User: How can a nanobody grip a surface where nonpolar helical patches sit among acidic side chains and polar loops? The target is a DUF4262 domain-containing protein from Bradyrhizobium.

Target sequence: MFRDFEWPIAQEEADEALLRNIRERGCHILTGGGDNENPPYAFSVGLALNYAQAEIIVFGMAPLQAARAIDTVCSRATFGKKFIDGDISSDVIPGRKACFVEVPVEFYEKYLGAALWFYQNWPEPFPCLQLVWSDSEGRFPWEAGFDPALRKDQPILRGVS

Starting nanobody, numbered sequentially: EVQLVESGGGLVQPGGSLRLSCTTSTSISSLFSTGWYRQAPGKQRELVASIRRSDRKYYADSMKGRFTISRDNARNTVFLEMNNLTTEDTAVYYCNALERGPGFIFLQYWGQGTQVTVSS

Backbone model:
Amino acid sequence: MFRDFEWPIAQEEADEALLRNIRERGCHILTGGGDNENPPYAFSVGLALNYAQAEIIVFGMAPLQAARAIDTVCSRATFGKKFIDGDISSDVIPGRKACFVEVPVEFYEKYLGAALWFYQNWPEPFPCLQLVWSDSEGRFPWEAGFDPALRKDQPILRGVS
Amino acid sequence: EVQLVESGGGLVQPGGSLRLSCTTSTSISSLFSTGWYRQAPGKQRELVASIRRSDRKYYADSMKGRFTISRDNARNTVFLEMNNLTTEDTAVYYCNALERGPGFIFLQYWGQGTQVTVSS
């Protein structure tokens, strides 16, 4: 457990809201994308500090569904579950398989700015996993037969083949 | 706008050492971070090392123990000391800086890159 983490000092209202949620609710959830450049996505800030759980980013889901998936990971982490790279779960997204895939630090400034800001004093790059959901046949984007029309909905940040 | 100028690249034999420098056009103490990435042919650009405003240093796992990042705030320069180089370290090395923008947006700046070639 990282007991000596130096919390950043809020400079804007958004900073204060983020710090309050991490302190009071265990994590803060942000959304982005849904524009010409990126599909919609959501991500967490605070799981690593509070629960030793990598932060979560998920693409291509409606905001409420994405928030629920992240909240499920958070809830499981409060009871000691730890999701790591390569884990597969059928419980995080109802009716779908999900795979947790390490996010390379090269993507942090593009997608995870709030986490970069919050973890500016973290001793290592904070850990983050992408929650990758399966198609209707239970196949992930890197598997043969995966629906190619769904690839735009969730770019795989690790660059799966 | 932050401008970054790298120097110190070149050809080196396996087992050799090299020091890269990057000079910034603004005070590096005002930037969120400065650091180094590299990109080998056919591979994705990857983090090598970064240094935060607070002097906290981060290294990619494969570089730990061989590479050292440091800075000289008075000269607006960040350095990468590379030791025990192998052919796997052959890549273009890019200086990188992050400046915090509004909200949680970070503005990212890149140098033009400097070639490092490890070959006998």

Advisor: It has to cover nonpolar surface without stranding charged or polar groups. Initially, its CDR3 lies against target helices around D15 and W117, CDR1 meets target L116 and Q120, and CDR2 reaches the target loop at P123 to P125. All structures and outcomes here are computed, not measured. Each candidate is compared with the reference, the best design so far.

User: Does S33I/S54T/Y58W/F104L weaken the binder's hold?

Advisor: No, the predicted hold becomes much firmer, and this candidate becomes the reference. In CDR1, I33 reaches target L116, where serine had no steady contact. In CDR2, W58 keeps tyrosine's contacts with target E124 and P125 and adds L116 and F126, while T54 only grazes the target. In CDR3, L104 keeps phenylalanine's nonpolar partners but leaves target D15. Better burial of L116 may explain the gain, though no mutation is isolated.

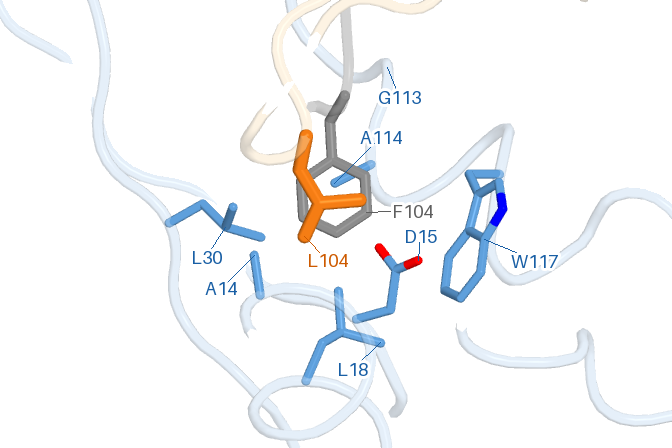
F104L, with the old side chain gray, the new one orange, and target residues including A14, L18, L30 and W117 blue. Only one of the repeated predictions is pictured each time, with dashes for its possible hydrogen bonds; the text counts only contacts that most of the models share.

User: Should R56N/G101L go into affinity maturation?

Advisor: Yes, it is predicted to boost binding, and both mutations join the reference. In CDR2, R56 lay against target N121 and P123 and hydrogen-bonded to the N121 backbone. The shorter N56 bonds to the backbone of Q120 and W122 instead. In CDR3, G101 brushed target E12 and L101 has no steady partner, but the binder's L104 backbone now bonds to E12. Either mutation could be responsible.

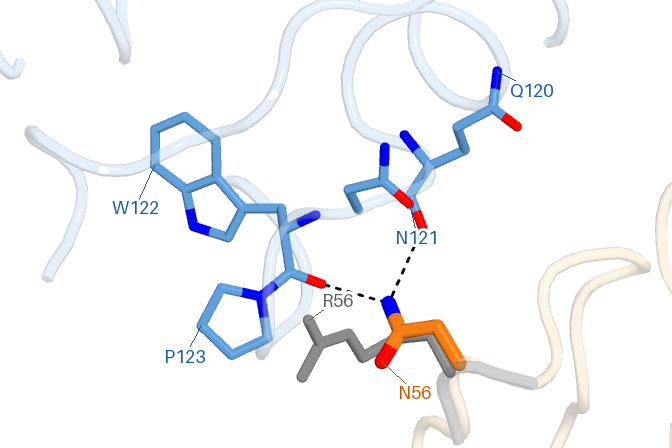
R56N beside target Q120, N121, W122 and P123.

User: Does I33N/N56G/L98D/L104V cost any binding?

Advisor: Yes, predicted binding falls sharply, with no reliable placement of the binder. N33 puts a polar group where isoleucine covered target L116, G56 removes the amide, and V104 shortens a nonpolar contact. D98 brings an acid to where CDR3 leucine touched target E109, so repulsion may contribute.

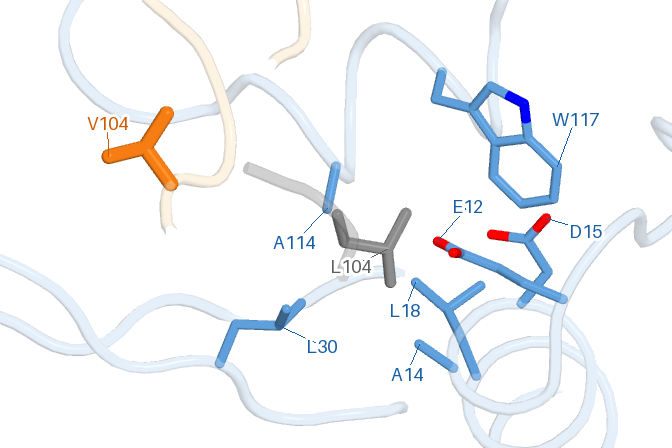
L104V laid onto the reference pose, near target A14, L18, A114 and W117.

User: Where does F106S land relative to the reference?

Advisor: Far below it in the predictions, without a dependable pose. The CDR3 phenylalanine covered target G113, A114 and W117. Glycine and alanine leave room for a ring to lie close to the helix, and a small, polar serine presumably cannot fill that space.

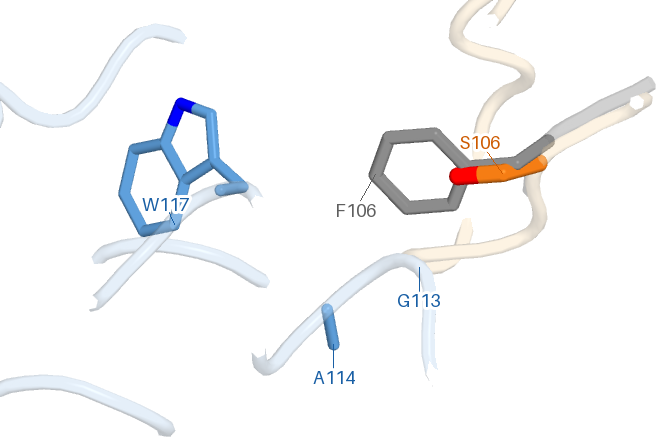
F106S beside target G113, A114 and W117.

User: Does R52S loosen the grip?

Advisor: Yes, the predicted grip is much weaker and the binding position becomes uncertain. R52 in CDR2 only skimmed target L116 and Q120, so its contacts don't explain a loss this large. Its bulk may support neighboring binder residues.

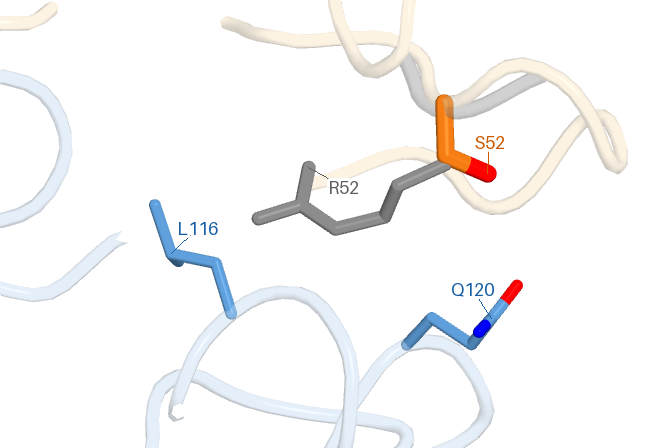
R52S laid onto the reference pose, near target L116 and Q120.

User: Is N56V worth taking into maturation?

Advisor: It is optional: predicted binding is about unchanged, and the reference keeps N56. Valine loses the hydrogen bonds to the target backbone and just grazes Q120, while binder W58 loses several contacts. Framework residues E46 and L47 gain contacts with target E106, which may compensate, although E46 brings like charges together.

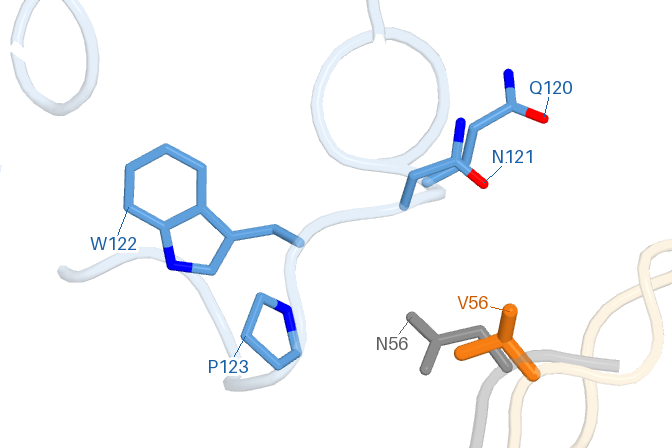
N56V beside target Q120, N121, W122 and P123.

User: Is there a binding cost to R100N/L104M?

Advisor: Yes, a large predicted one, and no clear pose emerges. R100 in CDR3 formed salt bridges with target E12 and D15 and rested against W117. Asparagine lacks both that charge and that reach. Methionine keeps position 104 nonpolar but changes its shape, and its share of the loss is unknown.

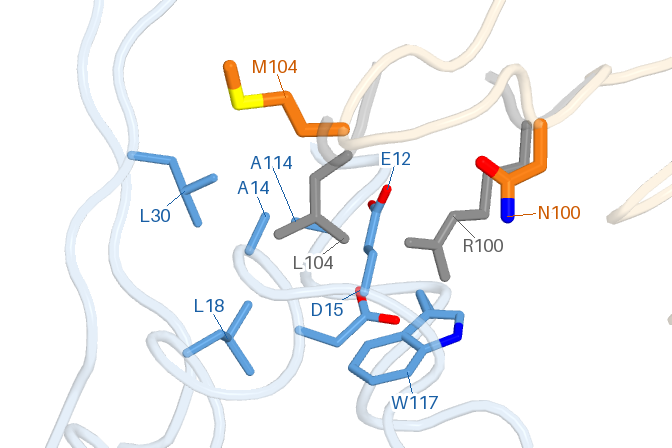
R100N/L104M laid onto the reference pose, near target E12, D15, A114 and W117.

User: How does I33P/S50T/K57R/L104D compare with the reference?

Advisor: It is predicted to fall far below, with its placement unresolved. D104 puts a charge where leucine met target A14, A114 and W117, probably a costly burial. P33 replaces a side chain touching target L116 and may distort CDR1. The CDR2 mutations are conservative, at positions with little or no target contact.

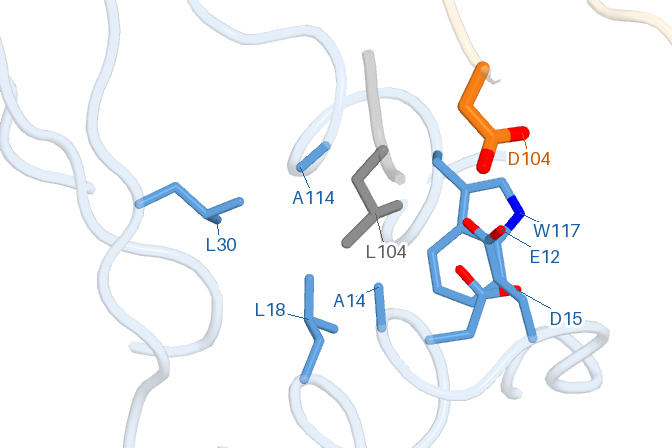
L104D laid onto the reference pose, near target A14, D15, A114 and W117.

User: Does F32I/L104Y reduce the hold?

Advisor: Yes, greatly in the predictions, which settle on no pose. F32 in CDR1 spanned target L116, W117 and Q120, and isoleucine offers less surface. The starting design accommodated a ring at 104, so tyrosine's hydroxyl may matter more than its size, but the two mutations cannot be separated.

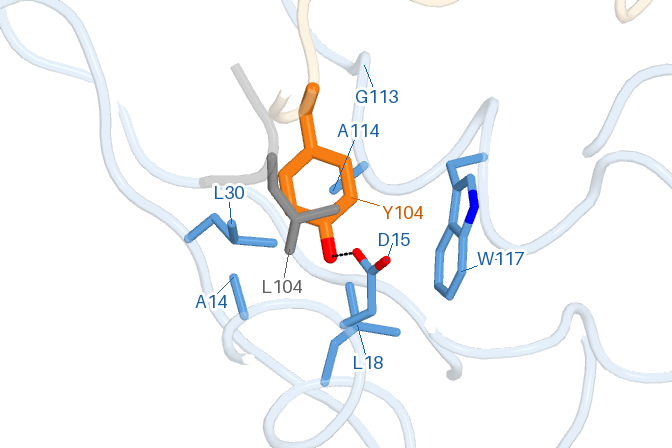
L104Y among target A14, D15, L18, L30, A114 and W117.

User: Should W58F/P102Y/L104K/Q108E go forward?

Advisor: No, it is expected to undermine binding badly, and its pose is unreliable. F58 lacks the indole NH with which tryptophan can bond to the target W122 backbone. K104 brings charge to a nonpolar patch, and E108 turns a CDR3 hydrogen-bond partner of target E109 into a like charge. Y102 replaces a proline that hardly met the target but may shape CDR3.

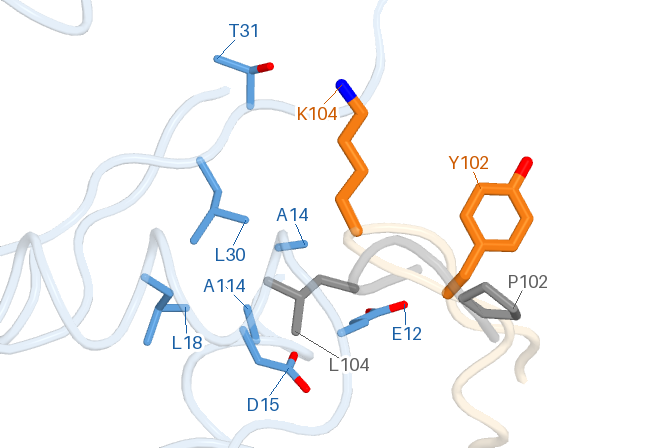
P102Y/L104K laid onto the reference pose, near target E12, A14, L18 and A114.

User: Do we give up any binding with I33M/A97D/R100H/G103S?

Advisor: Yes, much of the predicted binding goes, along with any trustworthy pose. Histidine is short and mostly neutral, a poor substitute in the R100 salt bridges. D97 adds an acid near target E109, S103 may strain the backbone that bonded to target E12, and M33 reshapes the contact with target L116. Any could contribute.

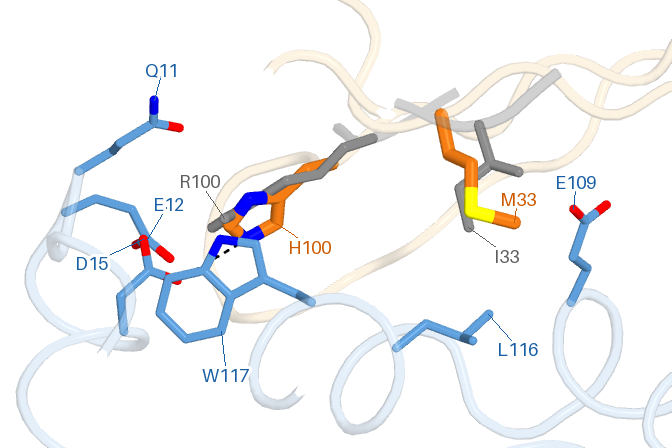
I33M/R100H near target E12, D15, L116 and W117.

User: Where does L98H/R100Y stand?

Advisor: Far below the reference in the predictions, with no convincing docked position. Tyrosine could still lie against target W117 but cannot form salt bridges with E12 and D15. H98 also changes the side chain touching target E109, so the lost charge is only a likely cause.

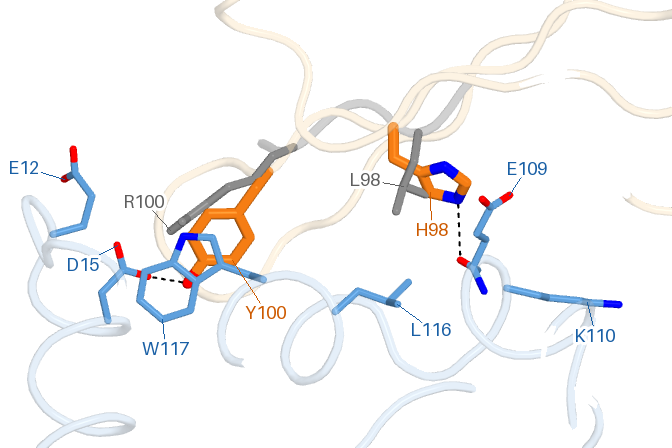
L98H/R100Y near target E12, D15, E109 and W117.

User: Does R52F weaken the hold?

Advisor: No, the modelled hold becomes firmer, and F52 enters the reference. Where arginine only skimmed the target, phenylalanine rests against Q120, and binder N56 now presses against Q120 too. Together with the serine result, this suggests that position 52 benefits from bulk and needs no charge.

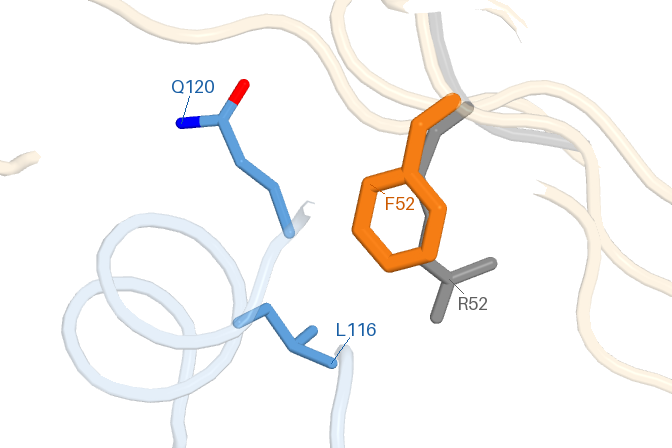
R52F beside target L116 and Q120.

User: Does F52M/N96K/A97V/L98A belong in maturation?

Advisor: No, predicted binding is much worse. K96 in CDR3 turns a hydrogen bond with target E109 into a salt bridge, but M52 only brushes Q120, A98 scarcely reaches E109, and V97 has no steady contact. Binder I33 also leaves target L116 for E109, and F106 loses A114. The new charge pair apparently cannot repay the lost packing.

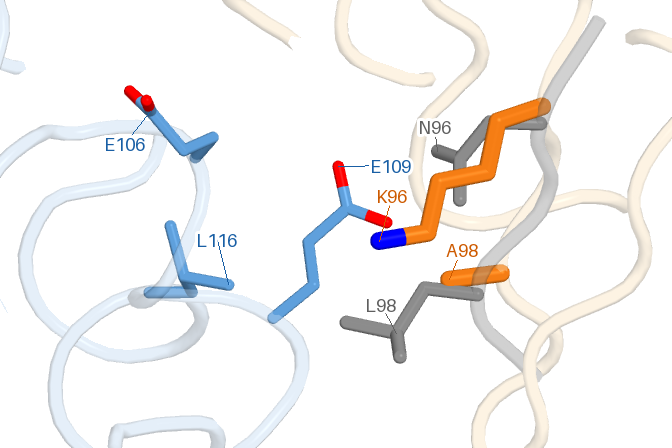
N96K/L98A near target E106, E109 and L116.

User: Does F32N/I33M/P102R/G103R carry a cost?

Advisor: Yes, a heavy predicted loss, leaving the pose undetermined. N32 removes the ring covering target L116, W117 and Q120, and M33 alters the adjoining contact. Arginines near target E12 might seem complementary, but replacing proline and glycine could disrupt the CDR3 turn that bonds to it.

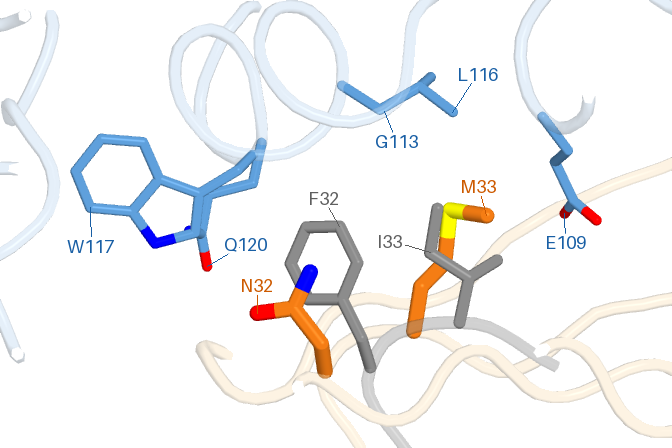
F32N/I33M near target L116, W117 and Q120.

User: Where does R100K land?

Advisor: On par in the predictions, so R100 stays. Lysine keeps the salt bridges to target E12 and D15 and the contact with W117. Binder L104 gains target L18 but loses its backbone bond to E12, and framework Q44 loses its bond to target L157. A long, positive side chain seems sufficient here.

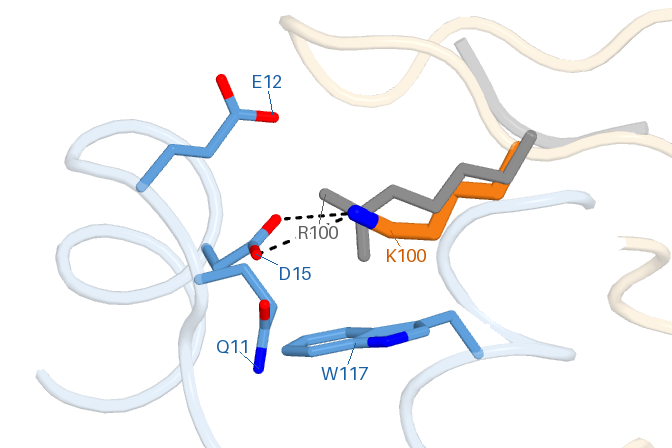
R100K beside target Q11, E12, D15 and W117.

User: Does T54N/F106I loosen the hold?

Advisor: Yes, the predicted hold is far weaker. N54 keeps threonine's hydrogen bond to target N121 but loses contact with Q120. I106 touches only G113, giving up A114 and W117. Binder R100 also loses its bridge to target E12, and L104 leaves A114. Given F106S, the missing ring is a plausible cause, though T54N may contribute.

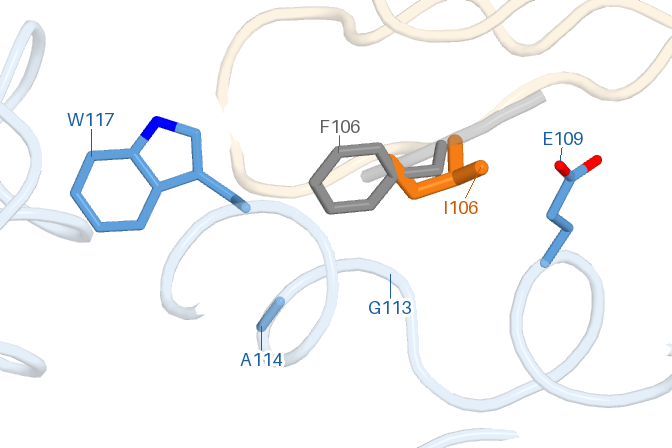
F106I near target E109, G113, A114 and W117.

User: Should N56T go into maturation?

Advisor: It is optional: predicted binding barely differs, so N56 stays. Threonine keeps the contact and backbone bond with target Q120 but loses N121 and W122. Binder T54 switches its hydrogen bond from target N121 to the Q120 backbone, and Q44 loses its bond to L157. This loop seems to accept several bonding arrangements.

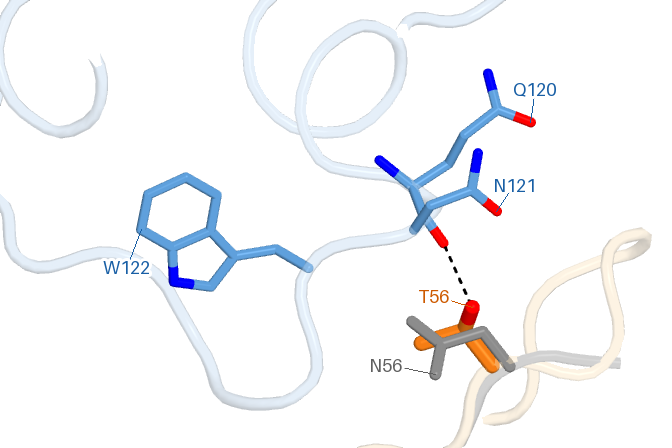
N56T beside target Q120, N121 and W122.

User: Which design is best overall, and what does this target want?

Advisor: The best carries S33I/R52F/S54T/R56N/Y58W/G101L/F104L. It is predicted to bind far better than the start, with a confidently modelled interface.

Final sequence: EVQLVESGGGLVQPGGSLRLSCTTSTSISSLFITGWYRQAPGKQRELVASIFRTDNKWYADSMKGRFTISRDNARNTVFLEMNNLTTEDTAVYYCNALERLPGLIFLQYWGQGTQVTVSS

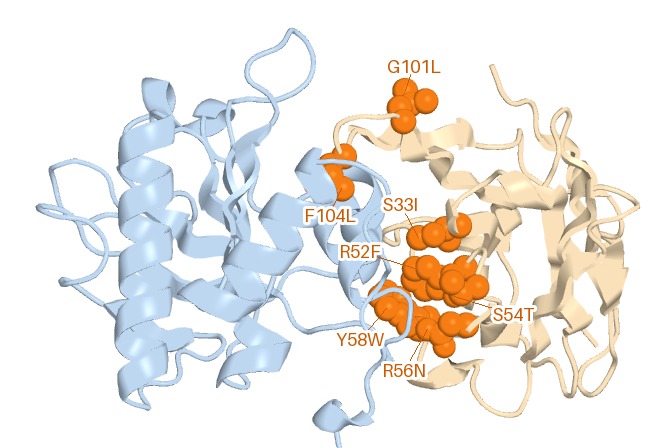
The final complex, with the target pale blue, the binder pale orange, and side chains that differ from the start as orange spheres.

The predictions favor nonpolar coverage of the target helix from G113 to W117, supplied by binder F32, I33, W58, L104 and F106. Single mutations give the clearest guidance: keep the ring at 106, prefer phenylalanine at 52 against target Q120, and keep arginine or lysine at 100 for target E12 and D15. Position 56 is forgiving, accepting asparagine, threonine or valine.

Around that core, binder T54 and N56 hydrogen-bond to the target stretch from Q120 to W122, and the CDR3 backbone at 103 and 104 bonds to E12. Binder Y37, N96 and Q108 bond to target E109, while framework R45 pairs with E106.

The predictions argue against serine at 52 or 106. More tentatively, since these mutations come only in combinations, they disfavor losing the charge at 100, charging position 104, placing acids near target E109, shrinking F32, and replacing the proline and glycine in the CDR3 turn.